Mutating a nanobody against an AcrR family regulator

The target was an AcrR family transcriptional regulator from Micrococcales.

Target sequence: MSLIKDDGNDADAPEPDAPAPKHRRRGEDLEIALLDAAWEEFKAVGFYDLTIDAVAQRAGTSRAVLYRRWPGKVELVAAAARHVILKGRGPAPEPTGSLREDLIEMMRWANRTDVRTLIDATQHVGIYLAGEGLTFADIRQLFMQGRPVRSFSPIELAVQRGEVDPRNVTARTASLPFDLFRHEVILNAQPLSDETINEIVDDIVLPLLTRKRDDA

Starting nanobody, numbered sequentially along the chain: QVQLQESGGGLVQAGGSLRLSCAASGHTESIASMGWFRQAPGKEREFVGAIEVLTGETSYADSVKDRFTISRDNAKNTVYLEMNNLKPEDTAVYYCAARLAYFSFDGFPYYEYYWGQGTQVTVSS

Here is the predicted structure of the unmutated complex.
């Protein structure tokens, strides 16, 4: 893809003879390139030395293109961290009809991102956000504005088939498998073993989600 | 935060029809699906049906799927439940539910579930 920017301007110019809109392209491919460049710059110089100008130069574009998409360095690096984590995992697993198997497969899927990337993204970005007086919750809304996640959710599907009482599903219980996954990665600096995944699912998450309610 | 308000419940004779509405307000842009659950006296809360915001795909519990229809007005963030050929066993409190879905910075899918306060539907024989 050619980088067709004039001095300081923010828009990508069309390529000569580009096919009509197939679309290029283009917004999504550009966004991926910008996020890759931001992550590479983060790895090279760290958060405090990272500048929007340096990211723009690495991506072959202007700083105005970056500012149009991310208001500042914090938002850009958070988006880049998310991008590289998801890129490392690939497509999410398909539902199996079993909550237990779906939770196990989701945790195996989460394991596909290498440990250094997970530690860099969760720990080092978090320290920088805290220094700015921010938390990951403060920027979570930005991530909510993308496409909605695919409709399958192991927990929602289990509720629909009657395996889980919906009153057992709270923000805490729904996030718990991932909270525990993140803790284990940070603690051990290794991917989770199948034994640890099975303990989390069988001994903690399933009992909490599948417990019976007394007023049914 | 998201708030859900149901309306349209009431008393209806068996074989009749009723339409429930649920309006979502607040931070609604990340709602991935909306739907309905019901809870009859002495029974567990059970799934009735849902609609996916992005695709429009619907799903229904087997007990209602030929009689109930879910639709959504995207502009108003409102979901409807059209209930036809109602039976006494459809008597329940009907709860609107919204599932928000998003990714955190660290790439995990996070789910938040929001519930309305419920609306009573009573089907007399």
């Amino acid at each position: 893809m050619s980088l067709i920017k004039d001095d300081g301007n923010d828009a990508d110019a069309p390529e000569p003879d580009a096919p009509a809109p197939k679309h290029r392209r283009r917004g999504e491919d550009l966004e991926i390139a910008l996020l890759d460049a931001a992550w590479e710059e983060f790895k090279a110089v760290g958060f405090y030395d990272l500048t929007i100008d340096a990211v723009a130069q690495r991506a072959g574009t202007s700083r105005a293109v970056l500012y149009r998409r991310w208001p500042g360095k914090v938002e850009l690096v958070a988006a880049a961290a998310r991008h590289v984590i998801l890129k490392g995992r690939g497509p999410a697993p398909e539902p199996t009809g079993s909550l237990r198997e779906d939770l196990i497969e989701m945790m195996r899927w989460a394991n596909r991102t290498d440990v250094r990337t997970l530690i860099d993204a969760t720990q080092h970005v978090g320290i920088y956000l805290a220094g700015e007086g921010l938390t990951f919750a403060d920027i979570r809304q930005l991530f909510m504005q993308g496409r909605p996640v695919r409709s399958f959710s192991p927990i929602e599907l289990a509720v629909q088939r009657g395996e889980v009482d919906p009153r057992n599903v709270t923000a805490r219980t729904a996030s718990l498998p991932f909270d525990l996954f993140r803790h284990e990665v940070i603690l051990n600096a290794q991917p989770l073993s199948d034994e640890t995944i099975n303990e989390i699912v069988d001994d903690i998450v399933l009992p909490l989600l599948t417990r019976k309610r007394d007023d049914a | 935060q998201v708030q859900l308000q149901e309306s349209g419940g009431g008393l209806v004779q068996a074989g009749g029809s009723l339409r429930l509405s649920c309006a979502a307000s607040g931070h609604t842009e990340s709602i991935a699906s909306m739907g309905w659950f019901r809870q009859a006296p002495g029974k567990e809360r059970e799934f009735v049906g849902a609609i996916e915001v992005l695709t429009g795909e619907t799903s229904y519990a087997d007990s209602v799927k030929d009689r109930f229809t879910i639709s959504r007005d995207n502009a108003k963030n409102t979901v409807y439940l059209e209930m036809n050929n109602l039976k006494p066993e459809d008597t329940a409190v009907y709860y609107c539910a919204a599932r928000l879905a998003y990714f955190s910075f660290d790439g995990f899918p996070y789910y938040e579930y929001y519930w309305g306060q419920g609306t009573q539907v009573t089907v007399s024989s």

All structures and binding outcomes here came from computational prediction, not from measurement.

1. The starting nanobody was the first template. Y102E replaced a CDR3 tyrosine that lay against the target's Arg140 and Met144. This candidate was predicted to engage the target less tightly than the template, and was dropped. Glu102 retained only the methionine contact, and several other contacts shifted. A small, charged side chain probably covered these long target side chains less well than a ring.

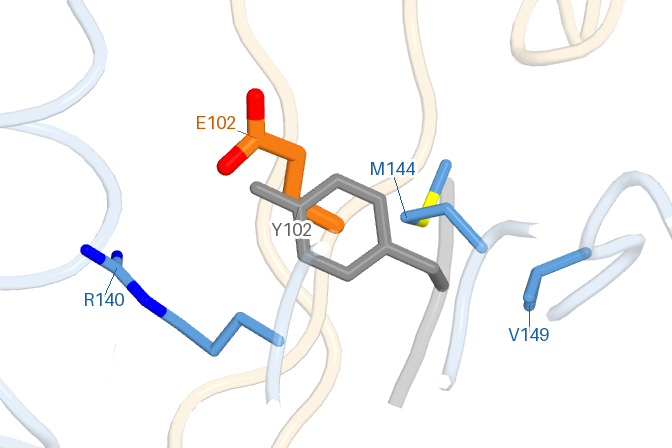
Y102E near Arg140 and Met144, with the old side chain in gray, the new one in orange and target residues in blue. These views use one predicted model apiece and draw its polar contacts as dashes; the description keeps to bonds found in a majority of the models.

2. F105I changed a CDR3 phenylalanine that nestled among the target's helical residues Ala121, Thr122, Phe136 and Phe143 and made a backbone hydrogen bond to its Arg82. Applied to the template, the mutation strongly disfavored predicted binding. No reliable complex emerged. Isoleucine is hydrophobic too, but it branches right beside the backbone, which may have been the wrong shape for this pocket.

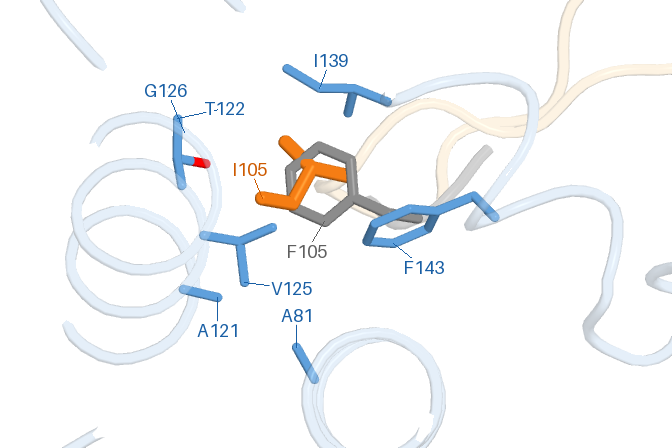
F105I with target residues Ala121, Thr122, Val125 and Phe143.

3. D106V removed the CDR3 aspartate that formed a salt bridge with the target's Arg182. Predicted binding fell steeply, and the nanobody could not be placed with confidence. Valine cannot pair with an arginine's charge, so losing the bridge was the likeliest cause.

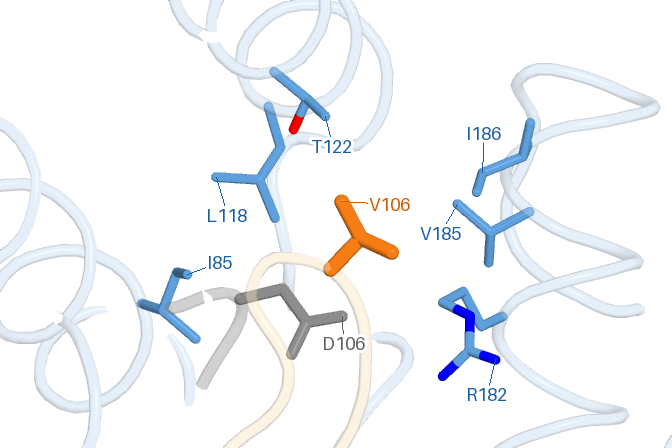
D106V with target residues Leu118, Thr122 and Arg182.

4. G107R put a long side chain on a CDR3 glycine whose backbone hydrogen-bonded to the target's Arg89. Relative to the template, it made the modelled interaction far weaker. No dependable pose was found. The loop may have needed glycine's small size or backbone freedom, and a positive charge beside that arginine was unlikely to help.

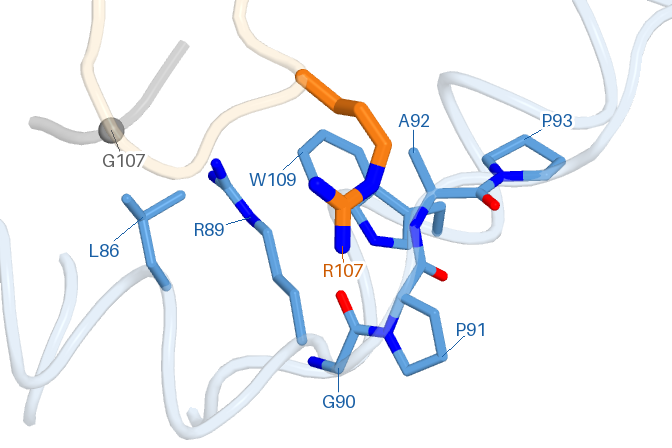
G107R laid onto the earlier design's pose, with target residues Leu86, Arg89 and Trp109.

5. Next came P109S, at a CDR3 proline that rested on the target's Phe178. The result was a tighter predicted binder, which became the template. Ser109 had no lasting target contact, but its neighbors gained some: Phe103 reached target Met144, Tyr110 reached target Ala174, and the Asp106 backbone hydrogen-bonded to target Arg89. The binder's Phe108 lost touch with target Arg182. Releasing the proline's constraint perhaps let the loop settle better.

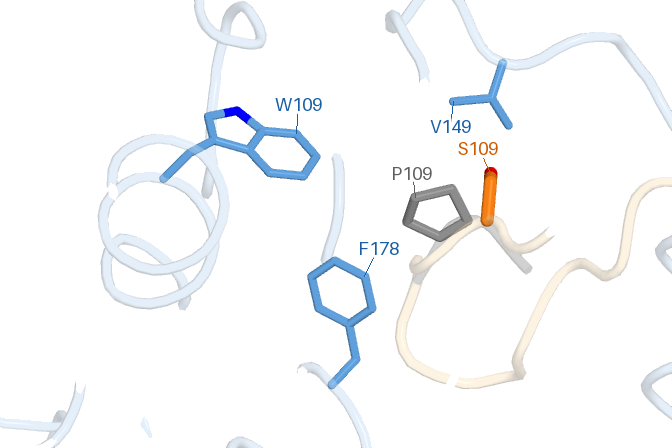
P109S with target residues Trp109, Val149 and Phe178.

6. G107S and Y113G came together in CDR3. In this template, Gly107 only grazed the target's Arg82, Leu86 and Arg89, while Tyr113 hydrogen-bonded to target Glu156 and leaned on target Pro166 and Val169. The sequence containing both was predicted to bind much more loosely. It gave no trustworthy pose. Crowding at 107 or losing the ring at 113 could each have been responsible.

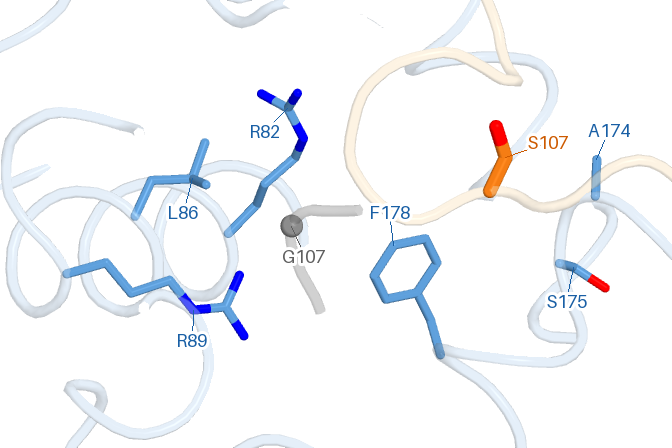
G107S laid onto the earlier design's pose, with target residues Arg82, Leu86 and Arg89.

7. Y111N shortened a CDR3 tyrosine that sat against Ser153 in a target loop. The binder bearing it was predicted to engage the target far less tightly than the template. Asn111 hydrogen-bonded to that serine, but the binder's Tyr113 lost its bond to target Glu156, and its Phe103 traded target Met144 for Arg82. A new hydrogen bond apparently could not replace the ring's broad nonpolar surface.

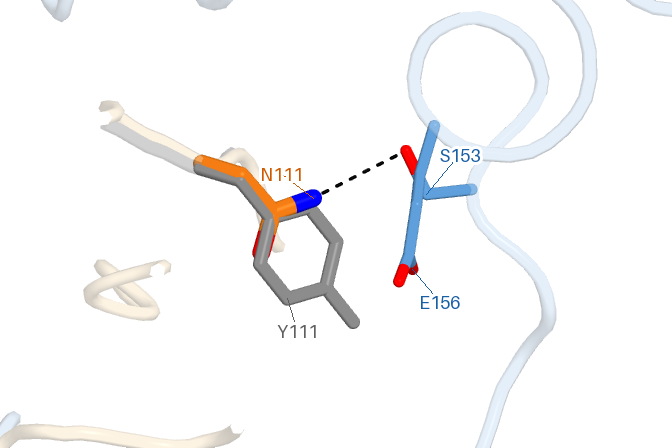
Y111N with target residues Ser153 and Glu156.

8. F108E altered a CDR3 phenylalanine lodged against the target's Ala110, Phe178 and Phe181. In the model, this strongly disfavored binding. The candidate had no well-defined position on the target. Burying a carboxylate among nonpolar helical residues would be costly, and the contacts between aromatic rings were forfeited as well.

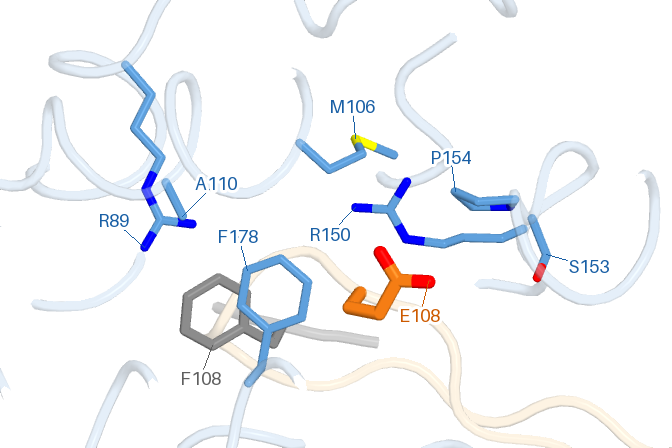
F108E with target residues Arg89, Ala110 and Phe178.

9. Y111R returned to the binder tyrosine beside the target's Ser153. Computed binding went down sharply, and no credible complex formed. The nearby target Glu156 might have looked like a partner for arginine, but the result suggested that this position preferred a nonpolar surface to a flexible, charged chain.

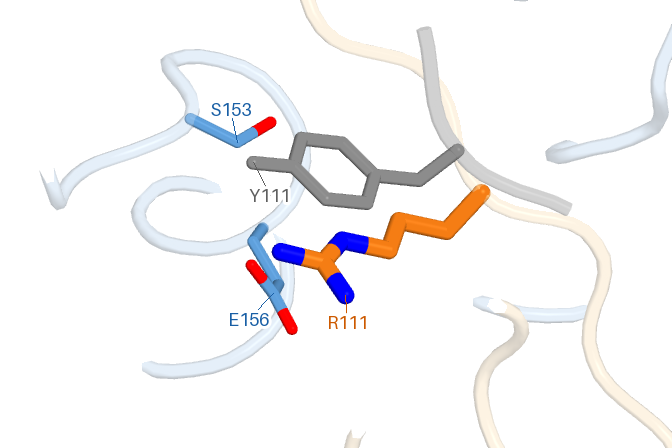
Y111R with target residues Ser153 and Glu156.

10. F103W enlarged a CDR3 ring that contacted the target's Phe143, Met144 and Val149. It made the predicted interaction much weaker than the template's. The pose was left uncertain, so the reason was too, though the rigid double ring may have been too wide for the space.

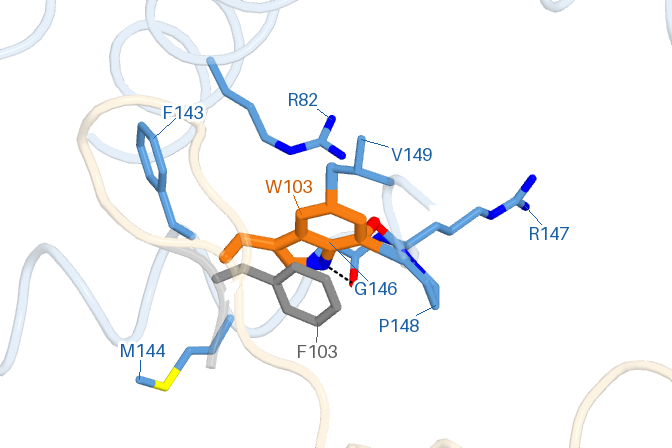
F103W with target residues Phe143, Met144 and Val149.

11. Y102I revisited the binder tyrosine lying on the target's Arg140 and Met144. This candidate was a far looser binder in the prediction. Ile102 kept only the arginine contact. Like glutamate, it failed to span both target residues, although one lost contact hardly explained so large a drop.

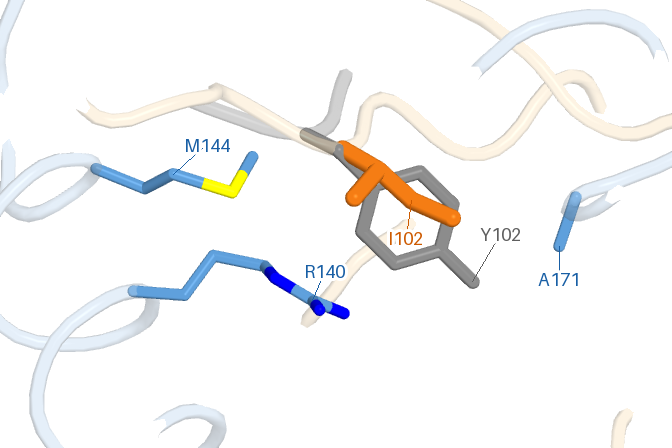
Y102I with target residues Arg140 and Met144.

12. S104T and Y111F were combined in CDR3. Ser104 had only brushed the target's Arg82, Phe143 and Arg182, and Tyr111 still sat on target Ser153. The sequence containing both was predicted to bind more tightly and became the template. Thr104 just grazed target Arg182, whereas Phe111 now lay against target Ile155, Glu156 and Val169. The binder's Tyr113 lost its hydrogen bond to Glu156 but reached target Val159. Shedding the hydroxyl plausibly let the ring at 111 occupy a more hydrophobic spot, but neither mutation was tested alone.

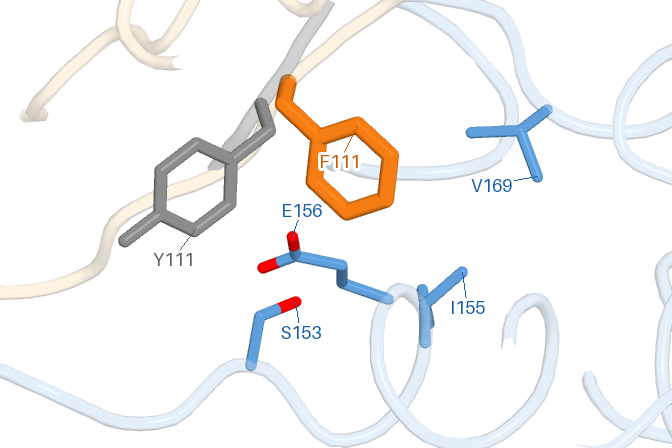
Y111F with target residues Ser153, Ile155, Glu156 and Val169.

13. S30T added a methyl group to a CDR1 serine that had no steady target contact in this template. The binder bearing it was predicted to engage the target about as tightly as the template, which stayed in place. Thr30 touched the target's Met144, and the binder's Asp106 reached target Thr122, but these additions seemed too minor to matter.

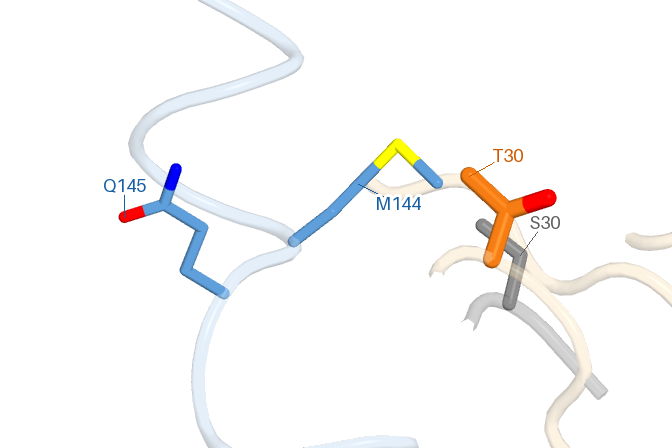
S30T with target residues Met144 and Gln145.

14. A101D introduced a negative charge at a CDR3 alanine that made no consistent contact with the target. Applied to the template, it favored predicted binding and was carried forward. Asp101 formed a salt bridge with Arg150 in a target loop, and the binder's Tyr102 picked up target Gln141. The binder's Arg99 also now lay near Arg150, so the aspartate may have both gained a partner and softened that repulsion.

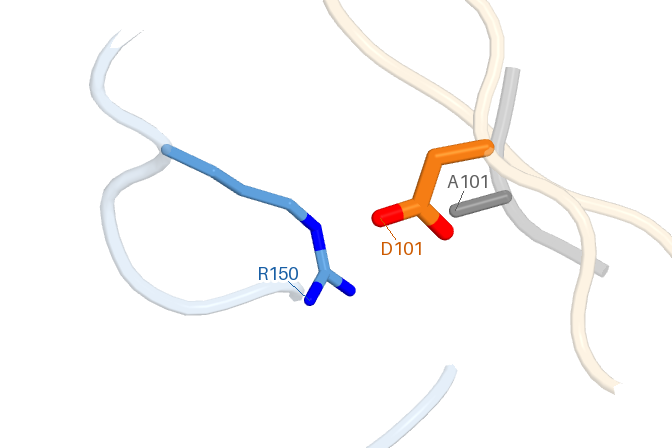
A101D with target residue Arg150.

15. F105L went back to the binder phenylalanine among the target's Ala121, Thr122, Phe136 and Phe143. Predicted binding stayed roughly level, and the template was kept. Leu105 contacted target Ala78, Thr122, Val125 and Phe136, without the backbone bond to target Arg82. The pocket therefore seemed not to require an aromatic ring. Leucine, like phenylalanine, branches one carbon farther out than isoleucine, which may explain why it was tolerated.

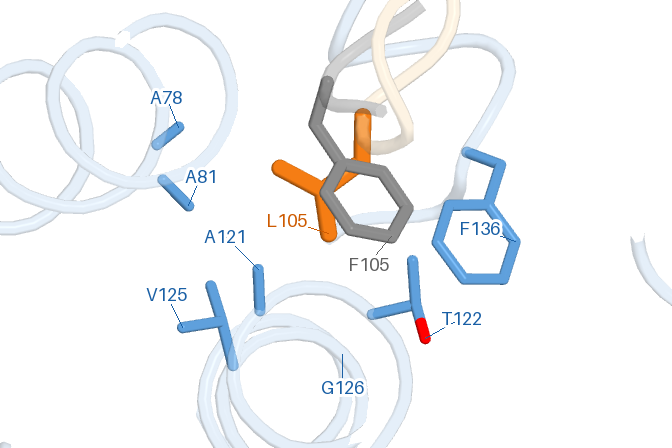
F105L with target residues Ala78, Thr122, Val125 and Phe136.

16. F103R replaced the CDR3 ring resting on the target's Phe143 and Met144. The modelled interaction was neither clearly stronger nor weaker, so phenylalanine remained. Arg103 kept both contacts, reached target Pro148 and hydrogen-bonded to the target backbone at Arg140 and Phe143. However, it approached the like charges of target Arg82 and Arg147, and the binder's Asp101 lost its salt bridge. Gains and losses probably cancelled, with arginine flexing into a space that tryptophan could not.

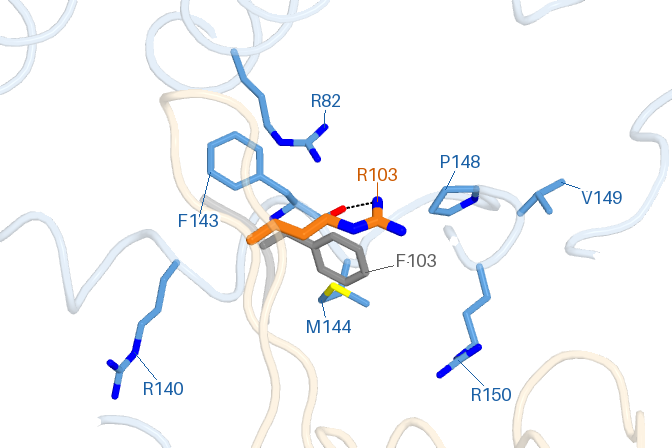
F103R with target residues Arg82, Arg140, Phe143, Met144 and Pro148.

17. F111L changed the CDR3 ring that lay on the target's Ile155, Glu156 and Val169. The result was a looser predicted binder than the template, and it was not retained. Leu111 no longer reached target Ile155, while the binder's Asp101 lost its bridge to target Arg150 and its Tyr102 left target Gln141. The smaller side chain likely underfilled the patch and gave the loop less support.

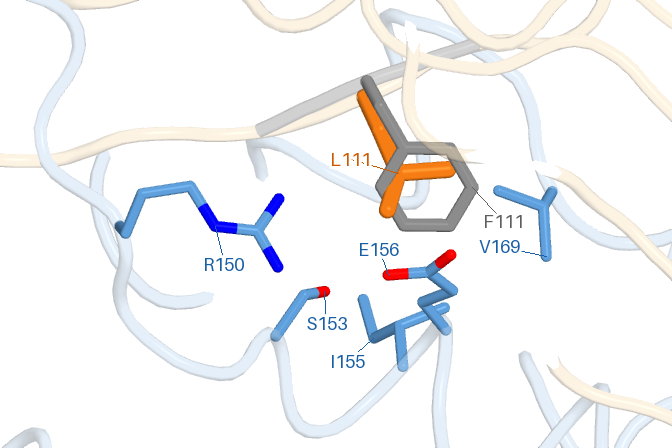
F111L with target residues Arg150, Ile155, Glu156 and Val169.

The best design was candidate 14, carrying A101D, S104T, P109S and Y111F. It had a confidently modelled interface and was predicted to bind far better than the starting nanobody.

Final sequence: QVQLQESGGGLVQAGGSLRLSCAASGHTESIASMGWFRQAPGKEREFVGAIEVLTGETSYADSVKDRFTISRDNAKNTVYLEMNNLKPEDTAVYYCAARLDYFTFDGFSYFEYYWGQGTQVTVSS

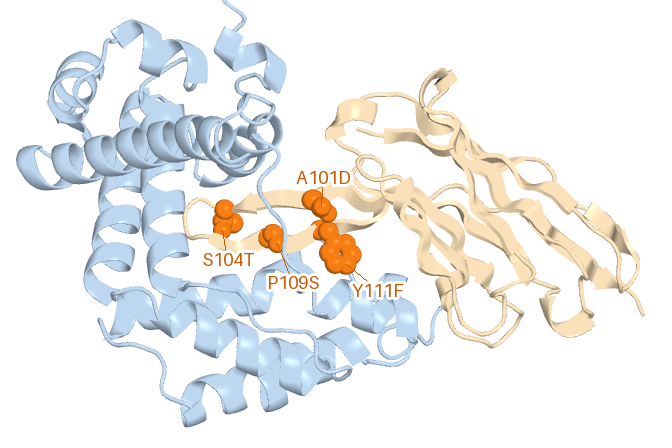
The final complex, with the target in pale blue, the binder in pale orange and the side chains that differ from the start as orange spheres.

The predictions favored a binder whose CDR3 set hydrophobic side chains into three target patches: Phe105 or leucine near Thr122 and Phe136, Phe108 against Phe178 and Phe181, and Phe111 on Ile155 and Val169. They also favored aspartates at binder positions 101 and 106, paired with the target's Arg150 and Arg182. In the rest of the loop, the preferred residues were tyrosine at 102, phenylalanine or arginine at 103, glycine at 107 and serine rather than proline at 109. The binder's Arg99 added a salt bridge to target Glu156, and its Phe37, Tyr113 and Trp115 gathered around target Pro166, though none of these four was varied alone.

On these predictions, the binder changes to avoid were isoleucine at 105, tryptophan at 103, loss of the ring at 102 or the acid at 106, arginine at 107, a negative charge at 108, and asparagine, arginine or leucine at 111.